A binder at this site on the DUF2924 domain-containing protein from Alphaproteobacteria faced a mixed chemical problem. A strand, a loop and nearby helices presented charged side chains, hydrophobic ones and exposed backbone close together. Covering the greasy parts meant also covering polar groups, which needed new partners for the water they gave up.

The target sequence was: MRADRDRPITGTRLLREWQGVEQVVTVTADGFEWQGRPYKSLSAIARAITGTRWNGWVFFGLRNHRGRT

The starting binder, a 124-residue nanobody, was: QVQLVESGGGLVQPGGSLRLSCAASGFAVSSYDMGWFRQDPGKEREFVAALRWDGLVKAYADSVKGRFTISRDNAKNTLYLQMNNPKPEDTAVYYCARNDYHINIVAKPYYDYWGQGTQVTVSS

Computed backbone of the complex, before any changes:
């Protein structure tokens, strides 16, 4: 289910609203970019945004976060 | 029956704007991840934009970021693609699609229902 082929194409913008603020991530060749800084994982970005642990793929809509809706 | 009907396509000048609509029937657009794809003749459909069912998550292809905006109107059960500052390379048939899997909003294989498409031509 989480295969390499499901990774967004480099340059893709992923947007997530959190507490009224829209957060923007760009997929890069080596990882991701958020607020002008590189990150290796979406989970690190989600933690930086929320202050808590998240599955970053779920947070940004690249994996199922509820299972049944 | 699930149905998606795109409209609003046509000829537009570079630097202008155009809004595509996707009228949905047989389901609520707010219950499913929805996306826009486009296709040049002889090529595979390519991802343009997506909106997660909860309205909190969006994604855009590199080629359209900063110029196109996905949105919806739940009361009208309609998905939109606002196309600002179109370029000749945006010329394509645009398709609205519904993702039934809630797994990955940018991945074409997870979109099962497709509209007939609407042609957008950007004059050059």
């Amino acid at each position: 289910m989480r295969a390499d082929r499901d990774r967004p194409i480099t340059g893709t913008r992923l947007l997530r609203e959190w507490q009224g603020v829209e957060q923007v991530v760009t997929v890069t060749a080596d990882g991701f970019e958020w607020q002008g800084r590189p990150y290796k994982s979406l989970s690190a970005i989600a933690r930086a945004i929320t202050g808590t642990r998240w599955n970053g793929w779920v947070f940004f809509g690249l994996r199922n976060h509820r299972g049944r809706t | 029956q699930v149905q998606l009907v795109e409209s609003g396509g046509g000829l537009v000048q570079p630097g202008g704007s155009l809004r595509l609509s996707c009228a949905a029937s047989g389901f609520a657009v707010s219950s499913y991840d929805m996306g826009w794809f486009r296709q040049d003749p002889g090529k595979e459909r390519e991802f343009v934009a997506a909106l997660r069912w909860d309205g909190l998550v969006k994604a855009y292809a590199d080629s359209v970021k900063g110029r196109f905006t996905i949105s919806r109107d739940n009361a009208k059960n309609t998905l939109y693609l606002q196309m600002n500052n179109p370029k000749p390379e945006d010329t394509a048939v645009y398709y609205c699609a519904r993702n039934d899997y809630h797994i990955n909003i940018v991945a074409k294989p997870y979109y099962d229902y497709w509209g007939q498409g609407t042609q957008v031509t950007v004059s050059s």

Residues are numbered sequentially along each chain, not by an antibody scheme. All structures and binding outcomes here were computed, and none was measured.

In the starting model, the binder's CDR2 and adjoining framework ran along the target strand, with backbone hydrogen bonds from Leu56, Lys58 and Tyr60 to target Glu17, Leu15 and Arg13, respectively. CDR3 followed the target loop from Gly61 to Asn64 and also reached target Asp6. This design was the first to serve as the current lead.

The first substitution, R52Y, replaced a CDR2 arginine that hydrogen-bonded to the backbone of target Val58 while sitting near the like-charged target Arg16. Set against the current lead, the variant's predicted binding was far inferior. The model could no longer place the binder reliably. Any relief of charge repulsion was apparently outweighed by losing a long, flexible hydrogen-bond donor.

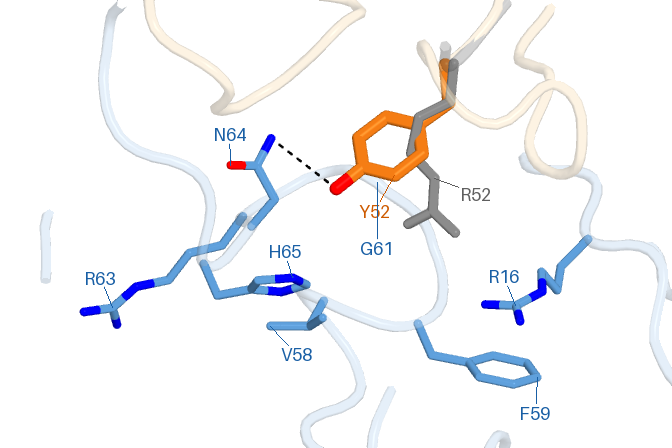
R52Y is shown near target Arg16 and Val58, with the old side chain gray, the new one orange and target residues blue. The close-ups each come from a single predicted structure, whose polar contacts are dashed; the text counts only contacts that most of the models share.

In CDR3, N104I replaced an asparagine that hydrogen-bonded to the backbone of target Asp6 and rested against target Leu62. The computed effect on binding was a large reduction, and no dependable pose emerged. Isoleucine might seem a natural neighbour for leucine, but its side chain cannot hydrogen-bond, which probably mattered more.

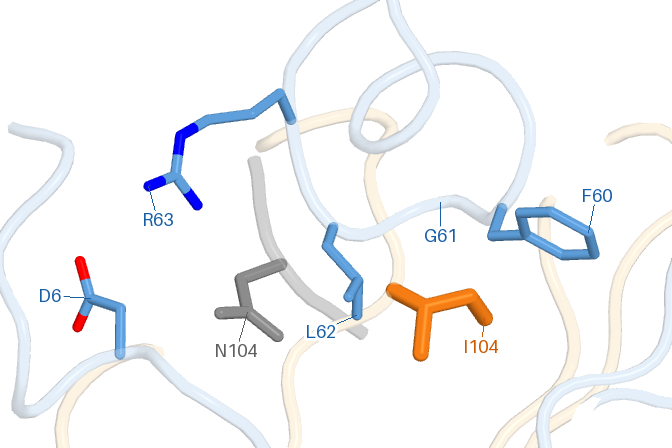
N104I is shown near target Asp6 and Leu62, with the variant laid onto the earlier design's pose.

Y110F removed the hydroxyl from a CDR3 tyrosine that hydrogen-bonded to target Asp6. This binder was a weaker predicted hit than the current lead. The phenylalanine kept no lasting contact with the target, so the variant may have been carrying a bulky hydrophobic ring for no return.

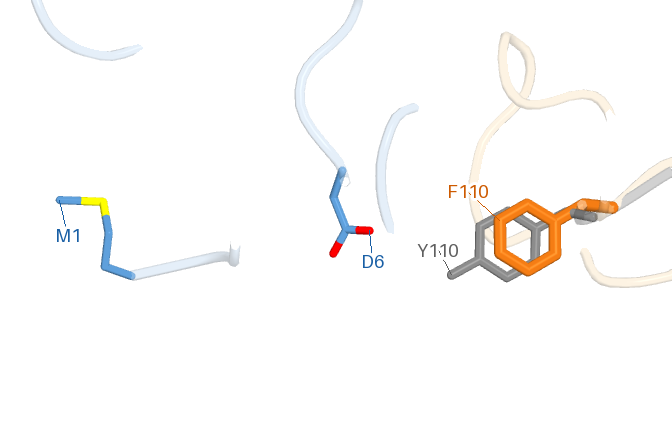
Y110F is shown with target Met1 and Asp6.

L56N altered the CDR2 leucine that lay against target Glu17 and paired with it backbone to backbone. Compared with the current lead, modelled binding was inferior, and the binder's placement became uncertain. Asparagine has the same backbone groups, so the leucine side chain had plausibly helped by shielding the pairing or favoring an extended conformation.

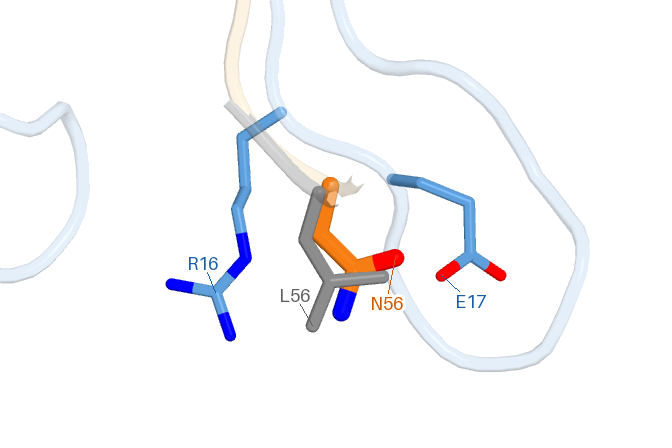
L56N is shown with target Arg16 and Glu17.

The next variant combined R52P, at the arginine bonded to target Val58, with Y101W, at a CDR3 tyrosine that only grazed target Asn64. The predicted effect was a large reduction in binding, with no trustworthy pose. Proline could not supply the arginine's hydrogen bond and may have distorted CDR2, but the two substitutions' contributions could not be separated.

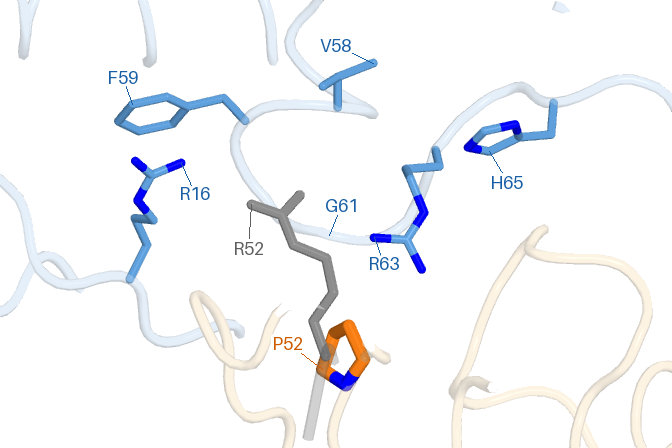
R52P, from the variant also carrying Y101W, is shown near target Arg16, Val58 and His65.

V57A trimmed a CDR2 valine that nestled against target Arg16 and Phe60. The binder came out as a comparable predicted hit, and the current lead stayed. Alanine only brushed target Leu15, Arg16 and Phe60, while binder Arg52 gained contact with target His65 and binder His102 formed a backbone hydrogen bond to it. Those gains may have offset the looser packing.

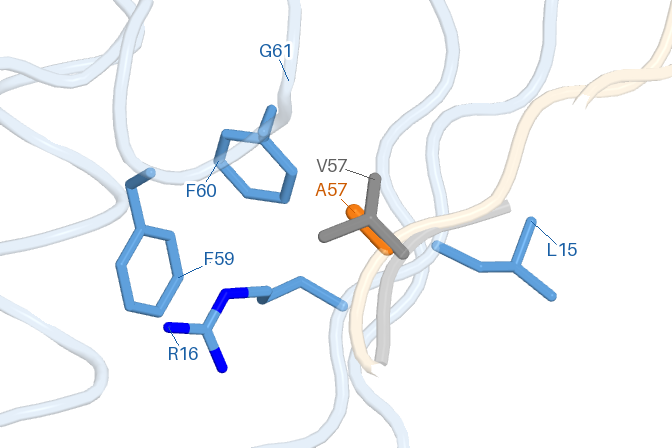
V57A is shown with target Leu15, Arg16 and Phe60.

Y110S replaced the tyrosine bonded to target Asp6 with a small polar residue. Its predicted binding was superior, and it became the current lead. Serine made no steady target contact, though binder Arg52 now leaned on target His65. Both serine and phenylalanine had lost the bond to Asp6, so that loss alone could not explain their opposite outcomes. Perhaps the ring was a burden that the tyrosine hydroxyl had partly repaid.

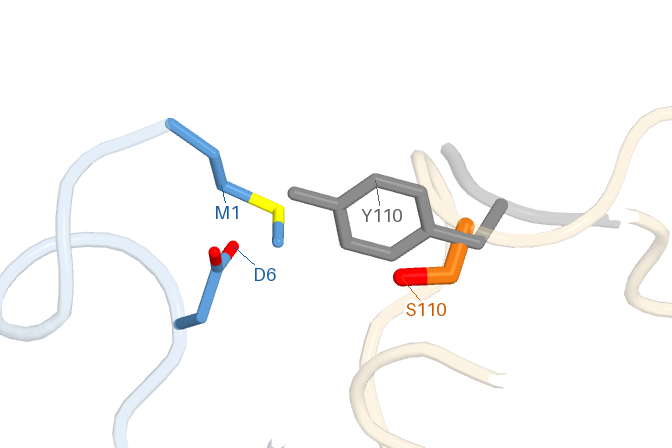
Y110S is shown with target Met1 and Asp6.

H102K changed a CDR3 histidine that, in the current lead, made a backbone hydrogen bond to target His65. The computed effect on binding was neutral, and the substitution was not kept. Lysine found no stable partner, and binder Arg52 also lost its contact with target His65. Neither interaction therefore seemed essential.

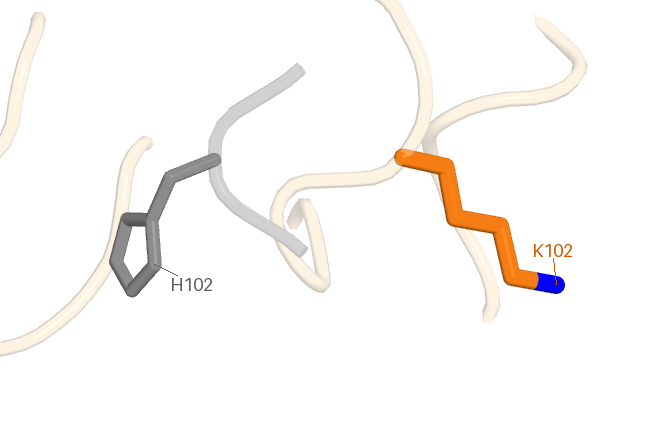
H102K is shown with the old binder laid onto the new pose and no target residue close enough to be drawn.

I105N replaced a CDR3 isoleucine that sat against target Gly61 and shared a backbone hydrogen bond with it. This binder was a far weaker predicted hit, and the model did not settle on a pose. Glycine leaves its backbone accessible, and a nonpolar side chain had probably covered that surface and sheltered the bond better than an amide could.

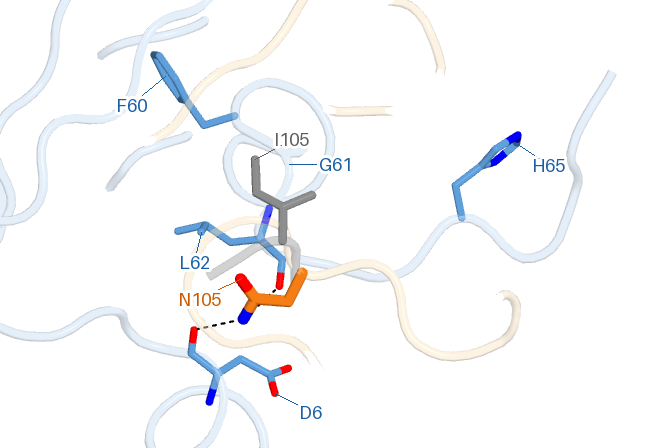
I105N is shown near target Phe60, Gly61 and Leu62.

I105R put a long, charged side chain in place of the same isoleucine over target Gly61. Set against the current lead, its modelled binding was far inferior, again without a reliable pose. Neutral and charged polar replacements had now fared alike, suggesting a need for compact hydrophobic packing.

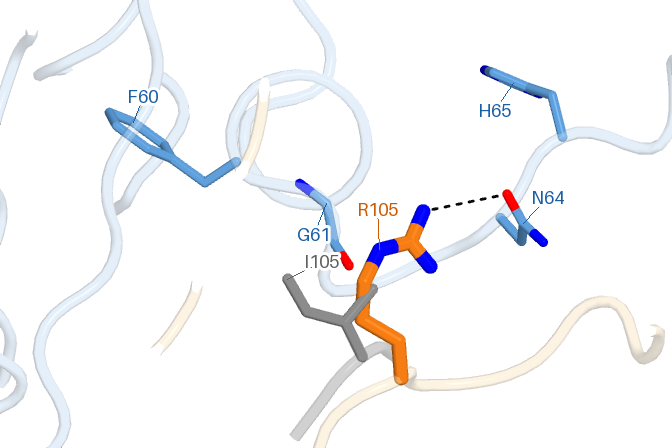
I105R is shown near target Phe60, Gly61 and His65.

R52Y and I105R were then combined, removing both the arginine that contacted target Val58 and His65 and the isoleucine on target Gly61. The predicted effect was a large reduction in binding, and the binder's position was unresolved. Each substitution had been damaging alone, and nothing suggested that either compensated for the other.

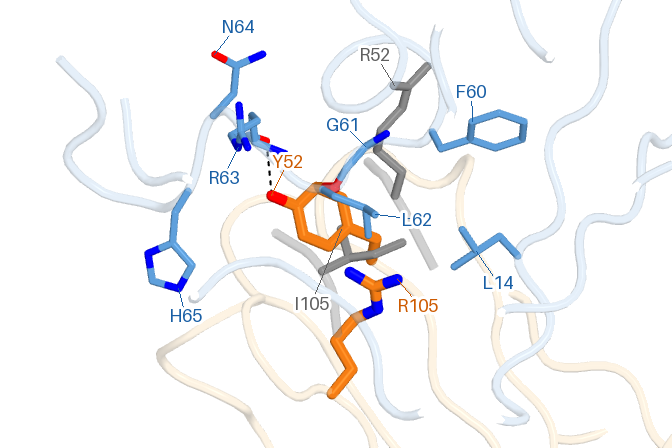
R52Y and I105R are shown near target Phe60, Gly61, Asn64 and His65.

In CDR1, Y32W enlarged a tyrosine that had no persistent target contact. The result was a weaker predicted hit than the current lead. The tryptophan did reach target Arg66, and binder His102 settled against target Asn64. However, binder Trp53 lost its own contact with Arg66, and binder Arg52 lost target His65. The larger ring appeared to have displaced existing interactions in making its own.

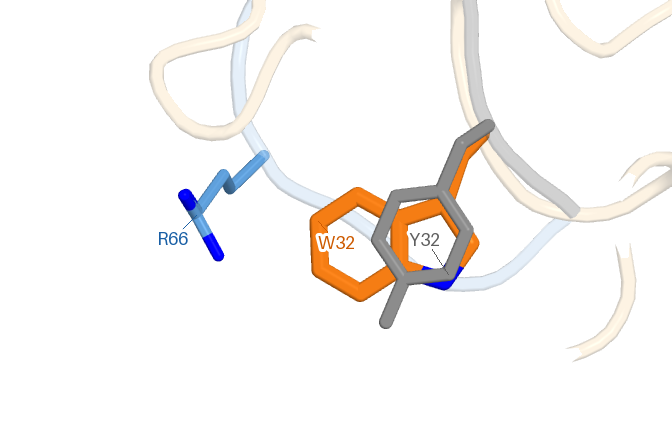
Y32W is shown with target Arg66.

R52S shortened the arginine that bonded to target Val58 and touched target His65. Its computed binding was far inferior to the current lead's. Serine held no contact with the target, and a new one between binder Leu56 and target Arg16 did not make up for it. As with tyrosine, removing the positive charge brought no net benefit, pointing to the value of arginine's reach and hydrogen bonding.

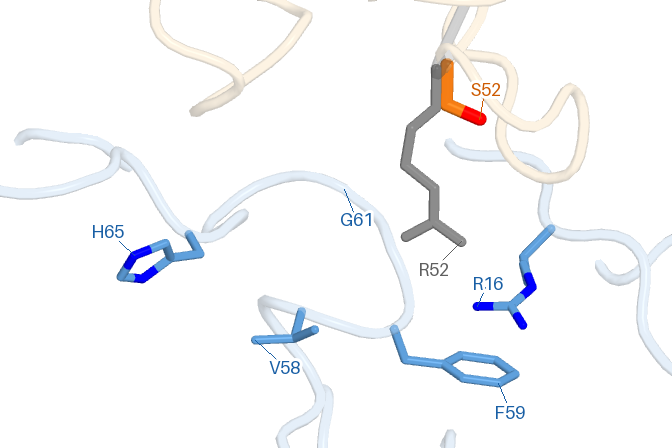
R52S is shown near target Arg16, Val58 and His65.

I103G removed a CDR3 side chain that, in the current lead, only skimmed target Gly61, Arg63 and Asn64. The predicted effect on binding was an improvement, and this variant, carrying Y110S and I103G, became the current lead. Glycine formed a backbone hydrogen bond with target Arg63, a pairing also seen in the starting model. Shedding a branched side chain probably let the two backbones meet more easily.

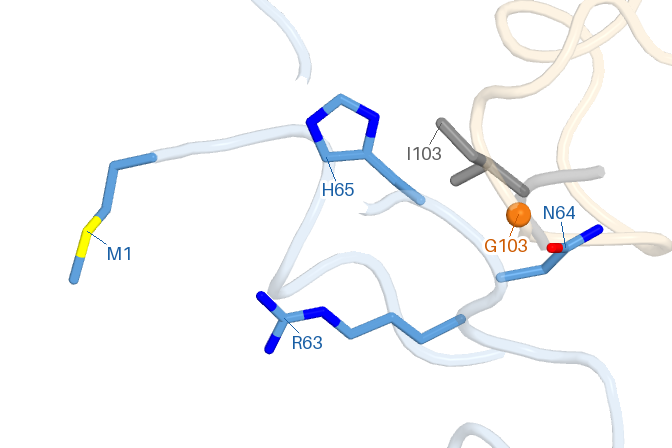
I103G is shown with target Arg63, Asn64 and His65.

V57I lengthened the CDR2 valine that rested on target Phe60. This binder was a weaker predicted hit than the current lead. Isoleucine touched target Arg16, Phe60 and Gly61, but the bond between binder Gly103 and target Arg63 disappeared. Since alanine had been tolerated, the position seemed to have a size limit, with extra bulk possibly nudging the target loop away from CDR3.

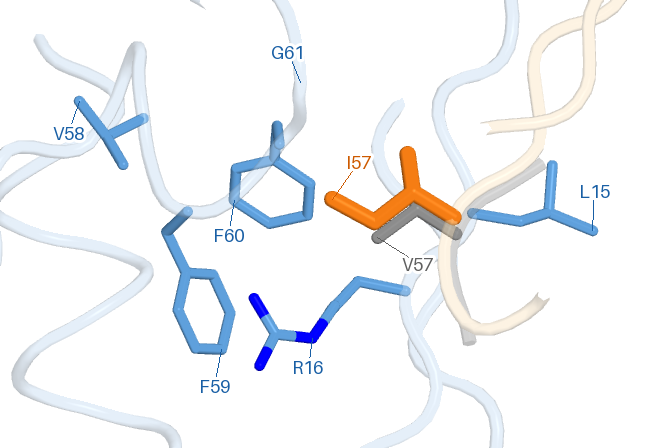
V57I is shown with target Arg16, Phe60 and Gly61.

N104D swapped amide for carboxylate at the asparagine that touched target Leu62 and bonded to the backbone of target Asp6. Compared with the current lead, modelled binding was far inferior. Aspartate kept the Leu62 contact but lost the hydrogen bond. Like isoleucine, it has no side-chain donor, and it also brought negative charge near Asp6. Matching asparagine's shape was apparently not enough.

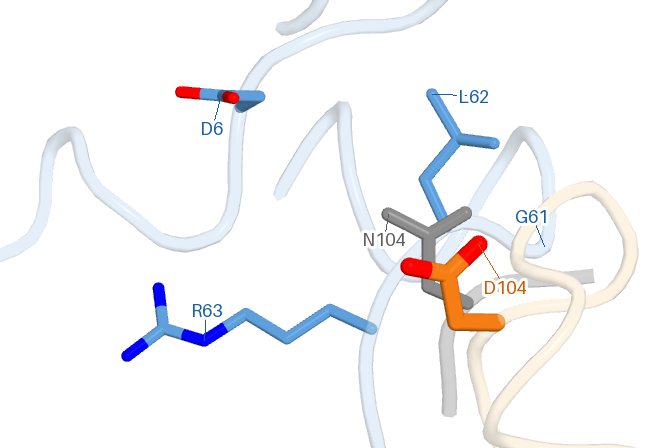
N104D is shown with target Asp6 and Leu62.

N99Q and P109R together changed two CDR3 residues, neither of which had been in steady contact with the target. The computed effect on binding was an improvement, and the pair was carried forward. Binder Gln99 still made no lasting contact, whereas binder Arg109 formed a salt bridge with target Asp6. Binder His102 came against target Asn64 and binder Asn104 gained a hydrogen bond to the backbone of target Leu62, while binder Gly103 lost its bond to target Arg63. The salt bridge was a plausible cause, but neither substitution was tested alone.

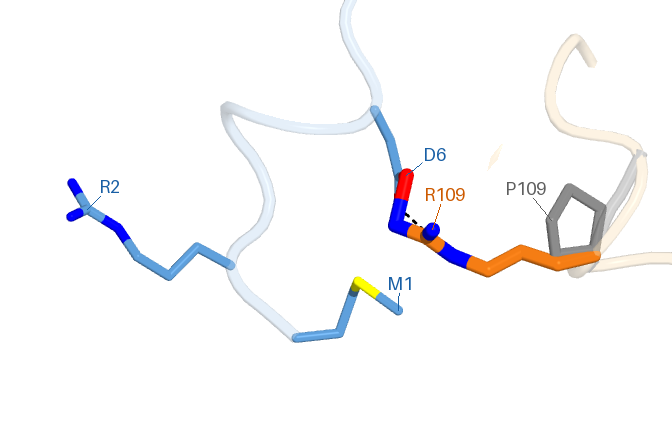
P109R, from the variant also carrying N99Q, is shown with target Met1, Arg2 and Asp6.

That variant was the best overall, carrying N99Q, I103G, P109R and Y110S. Its predicted binding was far better than the starting design's, and its interface was modelled with confidence.

The final sequence was: QVQLVESGGGLVQPGGSLRLSCAASGFAVSSYDMGWFRQDPGKEREFVAALRWDGLVKAYADSVKGRFTISRDNAKNTLYLQMNNPKPEDTAVYYCARQDYHGNIVAKRSYDYWGQGTQVTVSS

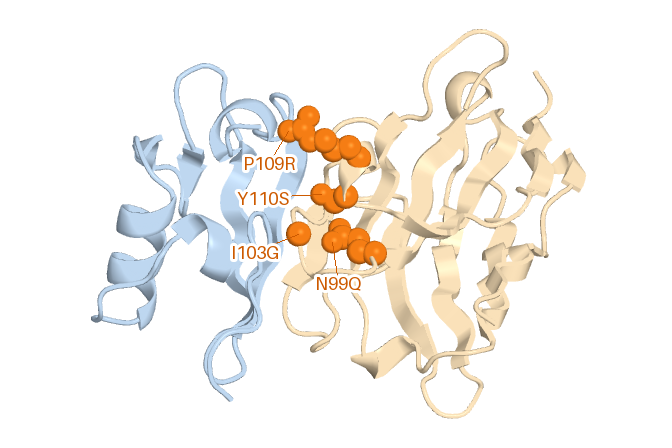
The whole final complex is shown with the target pale blue, the binder pale orange and the side chains that differ from the start as orange spheres.

Taken together, the predictions favored a binder that satisfied this target's exposed backbone. Binder Leu56, Lys58 and Tyr60 paired with the target strand throughout the start and finish, and leucine was preferred to asparagine at 56. Three other binder positions appeared especially demanding: arginine at 52 to reach the backbone of target Val58, asparagine at 104 to bond to the backbones of target Asp6 and Leu62, and hydrophobic isoleucine at 105 to cover target Gly61.

Around that core, the predictions favored small residues: valine or alanine at binder position 57 beside target Phe60, glycine at 103 and serine at 110. Arginine at 109, tested only alongside Gln99, offered a charged partner for target Asp6. They disfavored replacing binder Arg52 merely because it sat near another positive charge, removing the donor at 104, making 105 polar, leaving a bare aromatic ring at 110, and adding bulk at 32 or 57, where new contacts came at the expense of existing ones.